The target is a DUF4258 domain-containing protein from Actinomycetes, and the sequence used here may represent just one of its domains.

Target sequence: MRIRVTRSARKYRIGNGHIIAALVSADAPIIDGDARTYVGVDDRGVALEIVVVPDDRRPGGWAVIHAMPTSYRIRSVGGEHREG

The site spans helices, strands and loops, with small hydrophobic side chains set among charged residues and accessible backbone. The binder is a nanobody (VHH).

Starting sequence: QVQLQESGGGLVQAGGSLRLSCAASGTILSDNLNGWYRQAPGKEREFVATINTLGSTYYADSVKGRFTISRDNAKNTVYLQMNSLKPEDTAVYYCAVVSRSPNGQDYWGQGTQVTVSS

The predicted pose of the binder on its target:
């Protein structure tokens, strides 16, 4: 898989090596139109949400447009919330 | 409503074994990333192991070769087999489910204590 990390993907300052590590550990993406969303664990143990789209600069390649720790998603109700 | 229930923790001597279980309801474990994390007193939570939807596994270096993550899809349960336990493995162990959906959420269990005596 040929991958280019775009400026928009650097919003959360996840280094390219961590993004690649998480993509290697991820399995099937969720597909929505041209976008593919991967969730994987990087080399530090951080779960990352990574969105790729077809790279318009390189046919057959992918551009990473979003890379975020999954913990930054909207807080859920599910497990008990612990304070302190 | 998603619920994760860990079990199998306890007190064990160094060199011993324990098997942790995490039974899930309200979510299908095989559709999501599943993992085990641990936290010792006064330390940050540490990654232990993960299993993806295809059954591929990944481990922290500190546990590789000693711990095995597995999943029983029929029981909707993820396991952590811990062998050759060391005092430094003492921690509260948490089961986690990480949604693959961009609108999804992370879920955590309440934790189970593992104490390894020397």

All structures and binding outcomes described here come from a computational model, and none has been measured. Residues are numbered sequentially along each chain, without an antibody numbering scheme.

In the starting design, binder Leu33, Thr50 and Tyr58 gather around target Val41, while framework residues Tyr37 and Phe47 meet target Gly45. In CDR2, Asn52 and Thr53 engage the target stretch from Ser25 to Asp27. CDR3 reaches target Ala28, Ile30, Thr37 and Ala47, and the segment from Thr70 to Arg73. Each variant is compared with the parent sequence, meaning the best design up to that point.

The first variant changes Thr53 to Ser, Arg100 to Tyr and Pro102 to Ile, and is less likely to bind, by the model. In the parent, Thr53 packs and hydrogen-bonds with target Asp27, Arg100 bonds to the backbone of target Ala28 and rests on Ile30, and Pro102 touches target Thr37. The variant cannot be placed reliably, so its contacts are unknown and no single substitution can be blamed.

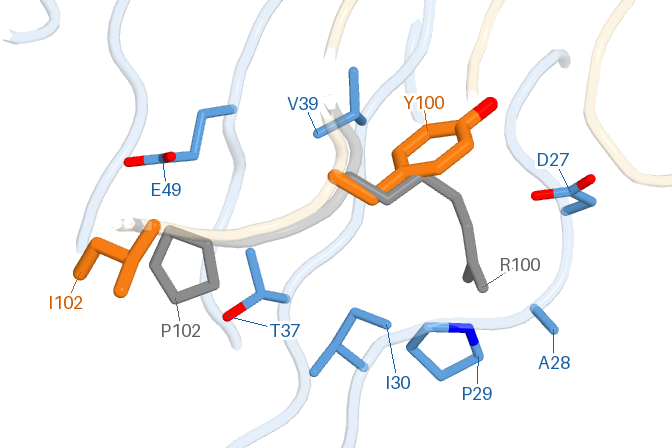
Arg100 to Tyr and Pro102 to Ile are overlaid on the parent pose, with old side chains gray, new ones orange, and target residues including Ala28, Ile30 and Thr37 blue. Dashes in these pictures mark polar contacts in a single prediction; the description keeps to bonds found in a majority of the models.

Changing Tyr58 to Arg, Gly104 to Gln and Tyr107 to Ala makes binding more likely in the model. Arg58 keeps the tyrosine's packing on target Val41 and adds hydrogen bonds to Ser25 and the backbone of Val41 and Asp42. Gln104 bonds through its own backbone to target Arg73, which the glycine only grazes. Position 107 has no lasting contact in either form. Elsewhere, binder Gln105 gains packing on target Ile74, while binder Pro102 loses its packing on Thr37 and Asp106 its salt bridge to Arg73. The new hydrogen bonds may outweigh these losses, though the substitutions are not separated here. All three are carried forward.

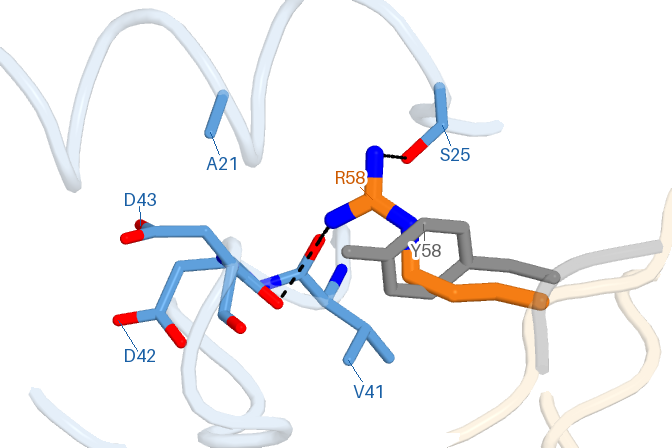
Tyr58 to Arg is shown with target Ala21, Ser25, Val41, Asp42 and Asp43.

With Val98 to Phe and Ser99 to Gln in CDR3, the model rates the nanobody more likely to bind. Val98 touches target Ala47 and Thr70, whereas Phe98 rests on Ala47. Position 99 keeps its backbone bond to target Arg73. Binder Leu33 gains contact with target Gly40, and the packing of Arg58 on target Val41 and of Gln105 on target Ile74 disappears. A broad ring plausibly covers the small alanine better than valine does, but the gain belongs to the pair, and both enter the parent sequence.

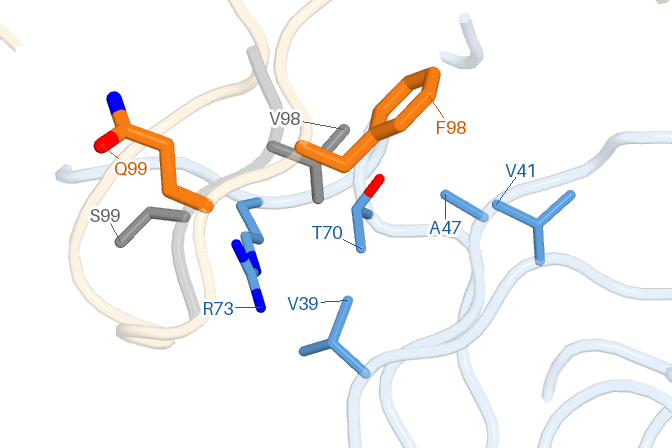
Val98 to Phe and Ser99 to Gln appear beside target Val41, Ala47, Thr70 and Arg73.

A variant combining Asn52 to Arg, Arg58 to Asn and Pro102 to Glu is predicted to be less likely to bind. Arg52 retains contact with target Asp27 and adds packing and a hydrogen bond at Ser25. Asn58, however, loses the arginine's bonds to the backbone of target Ala21, Val41 and Asp42, and Glu102 gives up the proline's faint contacts with Ile30, Glu49 and Arg73. Asparagine may be too short to reach the target from position 58, and an acid near target Glu49 may be unwelcome. The parent stays.

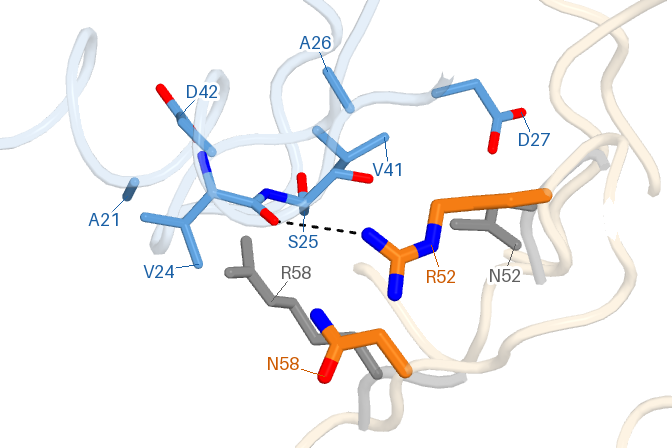
Asn52 to Arg and Arg58 to Asn are drawn with target Ala21, Ser25, Asp27, Val41 and Asp42.

Substituting Ser101 to His in CDR3 leaves the modelled likelihood of binding about the same. Both residues bond to target Arg73 through their backbone, which probably explains why the side chain matters little here. Ser101 is retained.

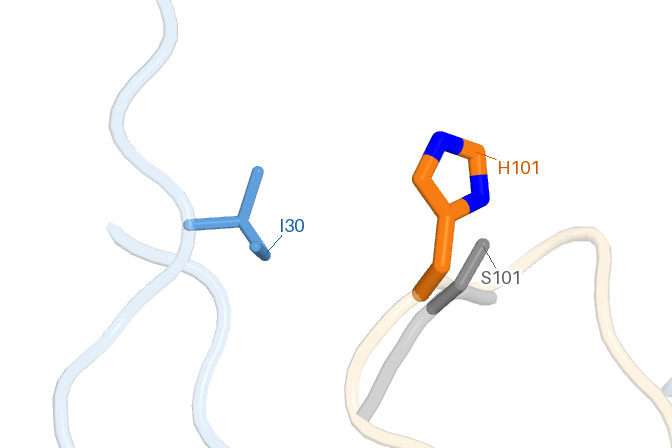
Ser101 to His is shown near target Ile30.

Arg100 to Tyr together with Gln105 to Glu gives a design less likely to bind, by the model. Tyr100 exchanges the bond to target Ala28 for bonds to Asp27 and the Val39 backbone, and lies against Ile30 and Val39. Glu105 touches target Ile74 but lacks the glutamine's bond to the Arg73 backbone. Binder Phe47 and Leu54 also gain packing, on target Val41 and Asp27 respectively. The added contacts do not explain the decline, which suggests that one or both of the lost bonds are worth more. Neither substitution is kept.

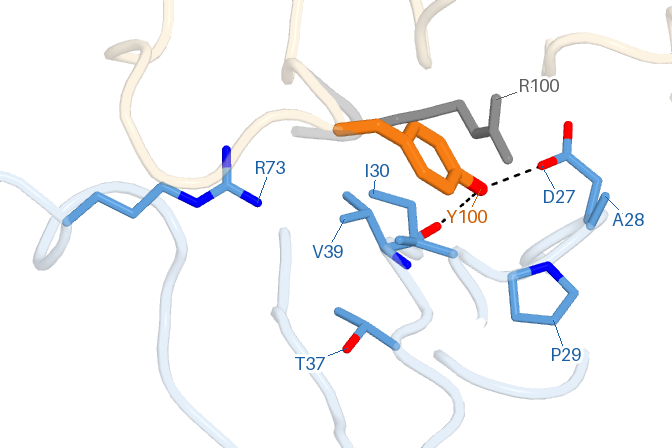
Arg100 to Tyr is shown among target Asp27, Ala28, Ile30 and Val39.

Reverting Arg58 to Tyr on its own makes predicted binding about as likely as before. The arginine's bonds to the backbone of target Ala21, Val41 and Asp42 give way to ring packing on Ser25. Either arrangement seems to serve in this background, a reason not to credit the earlier three-substitution gain to Arg58 alone. The parent keeps arginine.

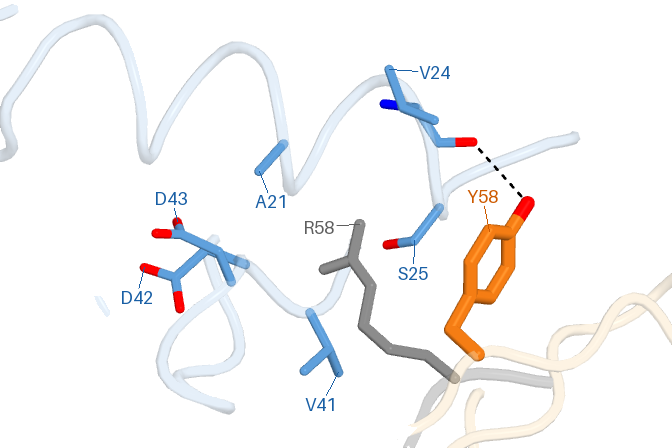
Arg58 to Tyr appears with target Ala21, Ser25, Val41 and Asp42.

The Phe98 to Gly variant is far less likely to bind, according to the model. The ring that covers target Ala47 is gone, and no dependable pose emerges. This single change shows that the prediction relies on position 98, probably for hydrophobic packing, although glycine may also loosen CDR3. Phe98 stays.

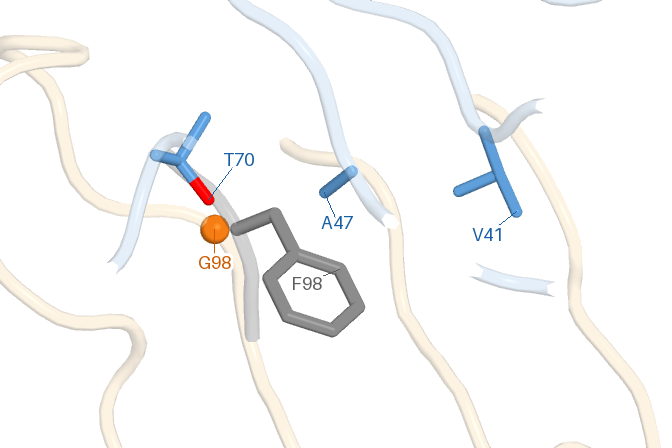
Phe98 to Gly is overlaid on the parent pose beside target Val41, Ala47 and Thr70.

Changing Arg100 to Asn lowers the computed likelihood of binding. Asn100 touches target Ile30 but makes no bond to the Ala28 backbone, and renewed packing of binder Arg58 on target Val41 does not compensate. Arginine, which is retained, probably has the length to reach that backbone, and its charge may suit the neighbouring target Asp27.

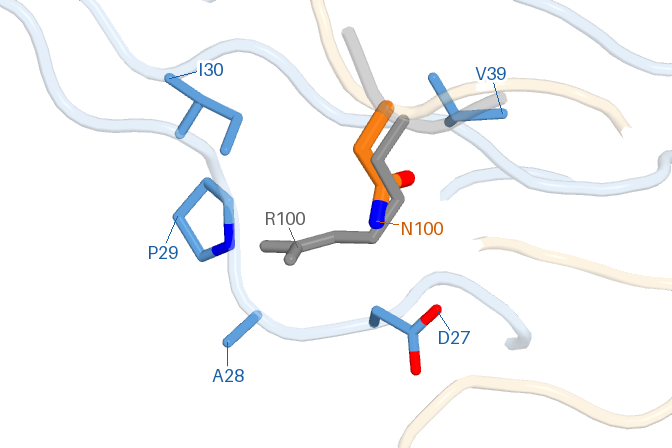
Arg100 to Asn is drawn with target Asp27, Ala28 and Ile30.

For Gln99 to Glu, the model finds no appreciable difference in the likelihood of binding. The backbone bond to target Arg73 persists, and the new negative charge brings no evident benefit despite that nearby arginine. Gln99 remains in the parent sequence.

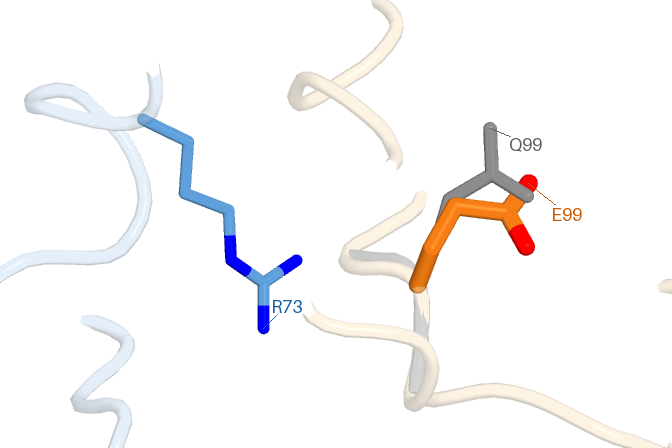
Gln99 to Glu is shown beside target Arg73.

When Gln99 to Glu is paired with Arg100 to Leu, the nanobody is far less likely to bind, by the model. In the parent these positions bond to target Arg73 and Ala28, but the variant's placement is too uncertain to read contacts from. Since Glu99 alone is tolerated, Leu100 is the likelier cause, by itself or in combination. Its side chain offers neither a hydrogen-bond donor nor a positive charge. The pair is dropped.

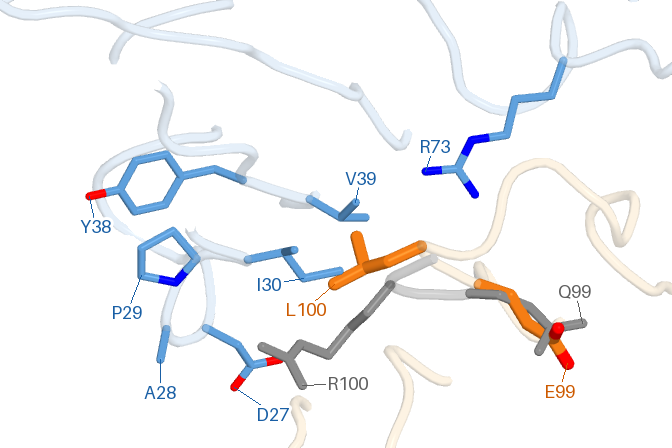
Gln99 to Glu and Arg100 to Leu are overlaid on the parent pose near target Asp27, Ala28, Ile30 and Arg73.

In CDR1, Leu33 to Gln makes the design more likely to bind in the model. Leucine lies against target Val39 and Gly40. Glutamine instead packs against Asp27 and Val41, and hydrogen-bonds to Asp27 and the Ser25 backbone, while binder Asn52 loses its Asp27 contact. The position borders both hydrophobic and polar surface, and glutamine appears to suit both, with methylene groups for packing and an amide for bonding. Gln33 is carried forward.

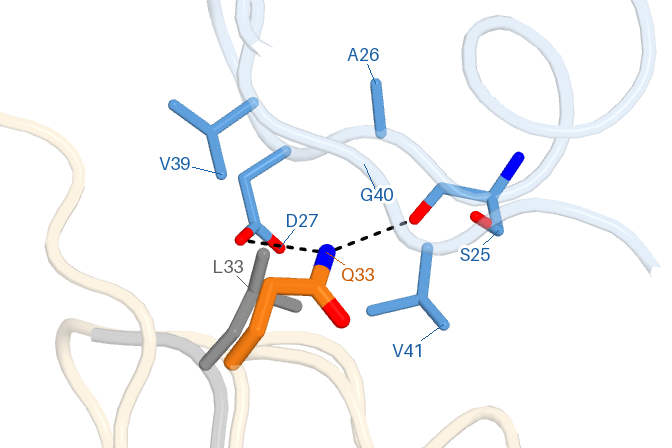
Leu33 to Gln is shown with target Ser25, Asp27, Val39, Gly40 and Val41.

Asn32 to Tyr with Gln99 to Val leaves the design much less likely to bind, by the model. Locally little changes: position 32 still only brushes target Asp27, and position 99 keeps its backbone bond to Arg73. The losses lie elsewhere, in the bonds from binder Gln33 to target Asp27 and from Gln105 to target Arg73, and in the packing of Asp106 on target Thr70. The bulky ring or the branched valine may shift the loops, and neither is kept.

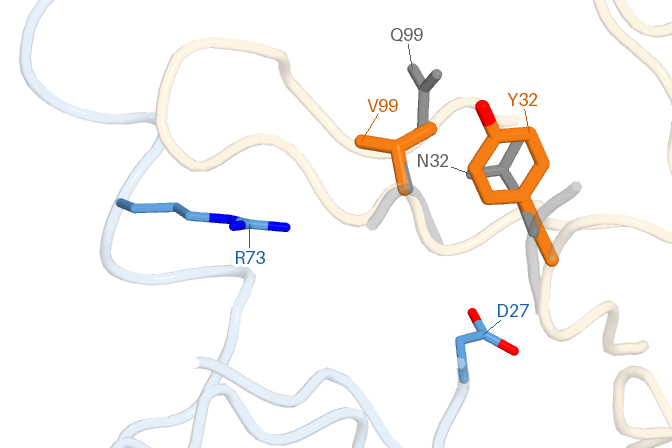
Asn32 to Tyr and Gln99 to Val appear with target Asp27 and Arg73.

The model judges a variant with Gln105 to Pro far less likely to bind. Gln105 bonds to the backbone of target Arg73 and lies against Arg75, whereas the proline variant has no trustworthy pose. Proline cannot donate a hydrogen bond and restricts the backbone, and either property could matter in this sequence. Gln105 is retained.

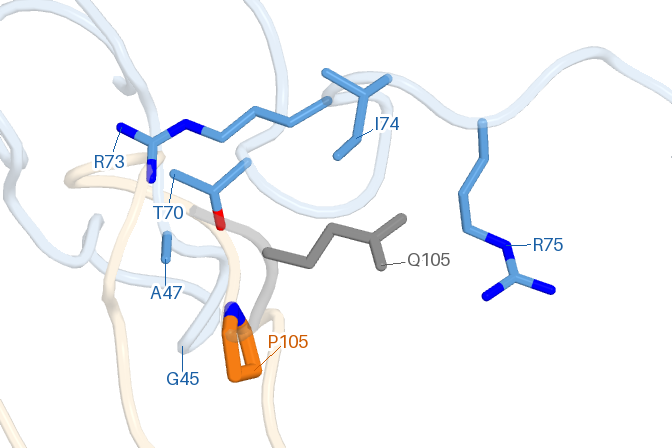
Gln105 to Pro is overlaid on the parent pose near target Thr70, Arg73, Ile74 and Arg75.

Reverting both Arg58 to Tyr and Gln99 to Ser makes predicted binding less likely. Tyr58 rests on target Ser25, replacing the arginine's bond to the Ala21 backbone and its packing on Asp42 and Asp43. Ser99 keeps the backbone bond to target Arg73. Binder Asn52 regains target Asp27, but Gln33 loses its packing on Asp27 and Val41, and Phe47 loses target Arg44. Tyr58 is neutral in the earlier background, so the cost may come from Ser99 or from a poorer fit between Tyr58 and Gln33. The parent is unchanged.

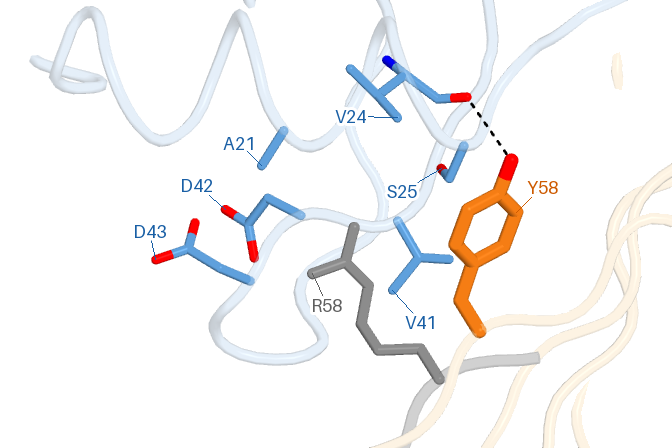
Arg58 to Tyr is drawn with target Ala21, Ser25, Asp42 and Asp43.

Combining Arg58 to Tyr, Gln99 to Ser and Gln105 to Pro yields a variant less likely to bind than the parent, by the model. Tyr58 again moves to target Ser25, Ser99 holds its bond to Arg73, and binder Gln33 loses the same packing. Pro105 makes no stable contact in place of those with target Arg73 and Arg75. The decline is smaller than with proline alone, which the contacts do not explain, so the size of that penalty seems to depend on context. None of the three is adopted.

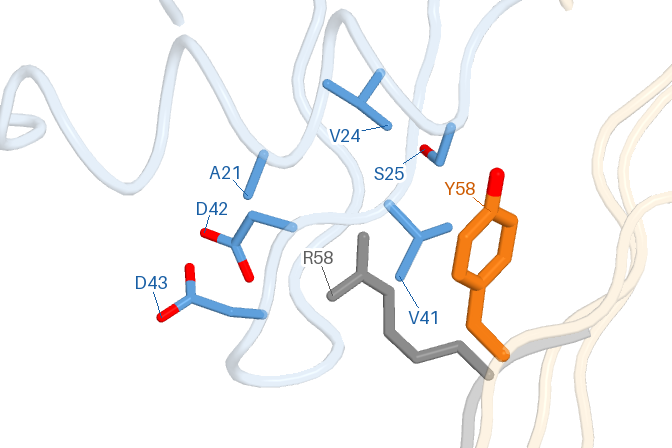
Arg58 to Tyr in this variant is shown near target Ala21, Ser25, Val41 and Asp42.

Thr50 to Tyr in CDR2 reduces the likelihood of binding in the model. The tyrosine keeps the threonine's contact with target Val41 and also reaches Ser25. However, binder Gln33 loses its packing on target Asp27 and Val41, and Arg58 loses its bond to target Ala21. The larger ring probably crowds its neighbours, and Thr50 stays.

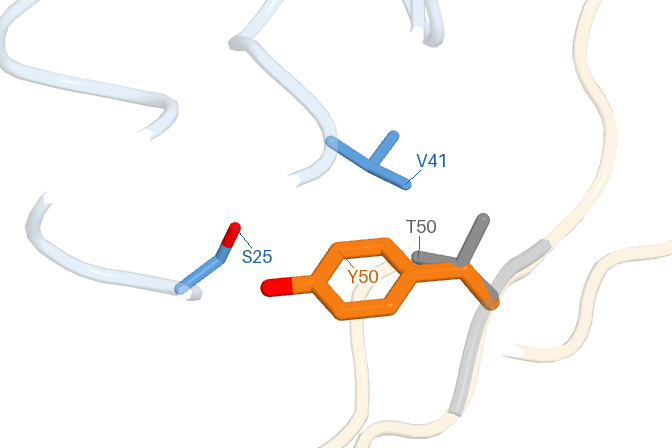
Thr50 to Tyr is shown with target Ser25 and Val41.

The best design overall carries Leu33 to Gln, Tyr58 to Arg, Val98 to Phe, Ser99 to Gln, Gly104 to Gln and Tyr107 to Ala. By the model, it is far more likely to bind than the starting design, and its interface is predicted with confidence.

Final sequence: QVQLQESGGGLVQAGGSLRLSCAASGTILSDNQNGWYRQAPGKEREFVATINTLGSTRYADSVKGRFTISRDNAKNTVYLQMNSLKPEDTAVYYCAVFQRSPNQQDAWGQGTQVTVSS

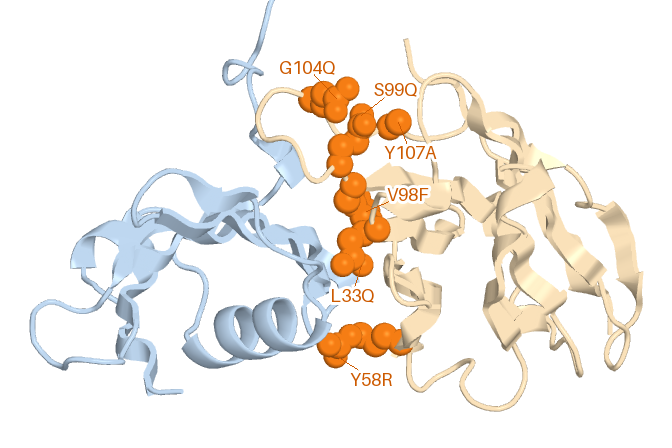
The whole final complex is shown with the target pale blue, the binder pale orange and the side chains that differ from the start as orange spheres.

The predictions favor a binder that covers target Val41 and Ala47 and surrounds that patch with hydrogen bonds, many of them to target backbone. On the binder, this means a large hydrophobic side chain such as Phe at 98, a compact one such as Thr at 50, and Gln at 33 to link Val41 with target Ser25 and Asp27. Long hydrogen-bond donors suit the edges: Arg100 reaches target Ala28, and Gln105 reaches target Arg73. Arg58 fits beside target Asp42 and Asp43, though its advantage over tyrosine is not established.

Binder positions 99, 101 and 104 hold target Arg73 through their backbone, and Glu at 99 or His at 101 is tolerated. Binder Tyr37, Phe47, Asn52, Thr53 and Asp106 complete the modelled interface, but none is varied alone. The predictions argue against glycine at 98, proline at 105, a bulky ring at 50 and the pairing of Tyr32 with Val99. They also disfavor every variant that replaces Arg100, even where the replacement touches more of the target.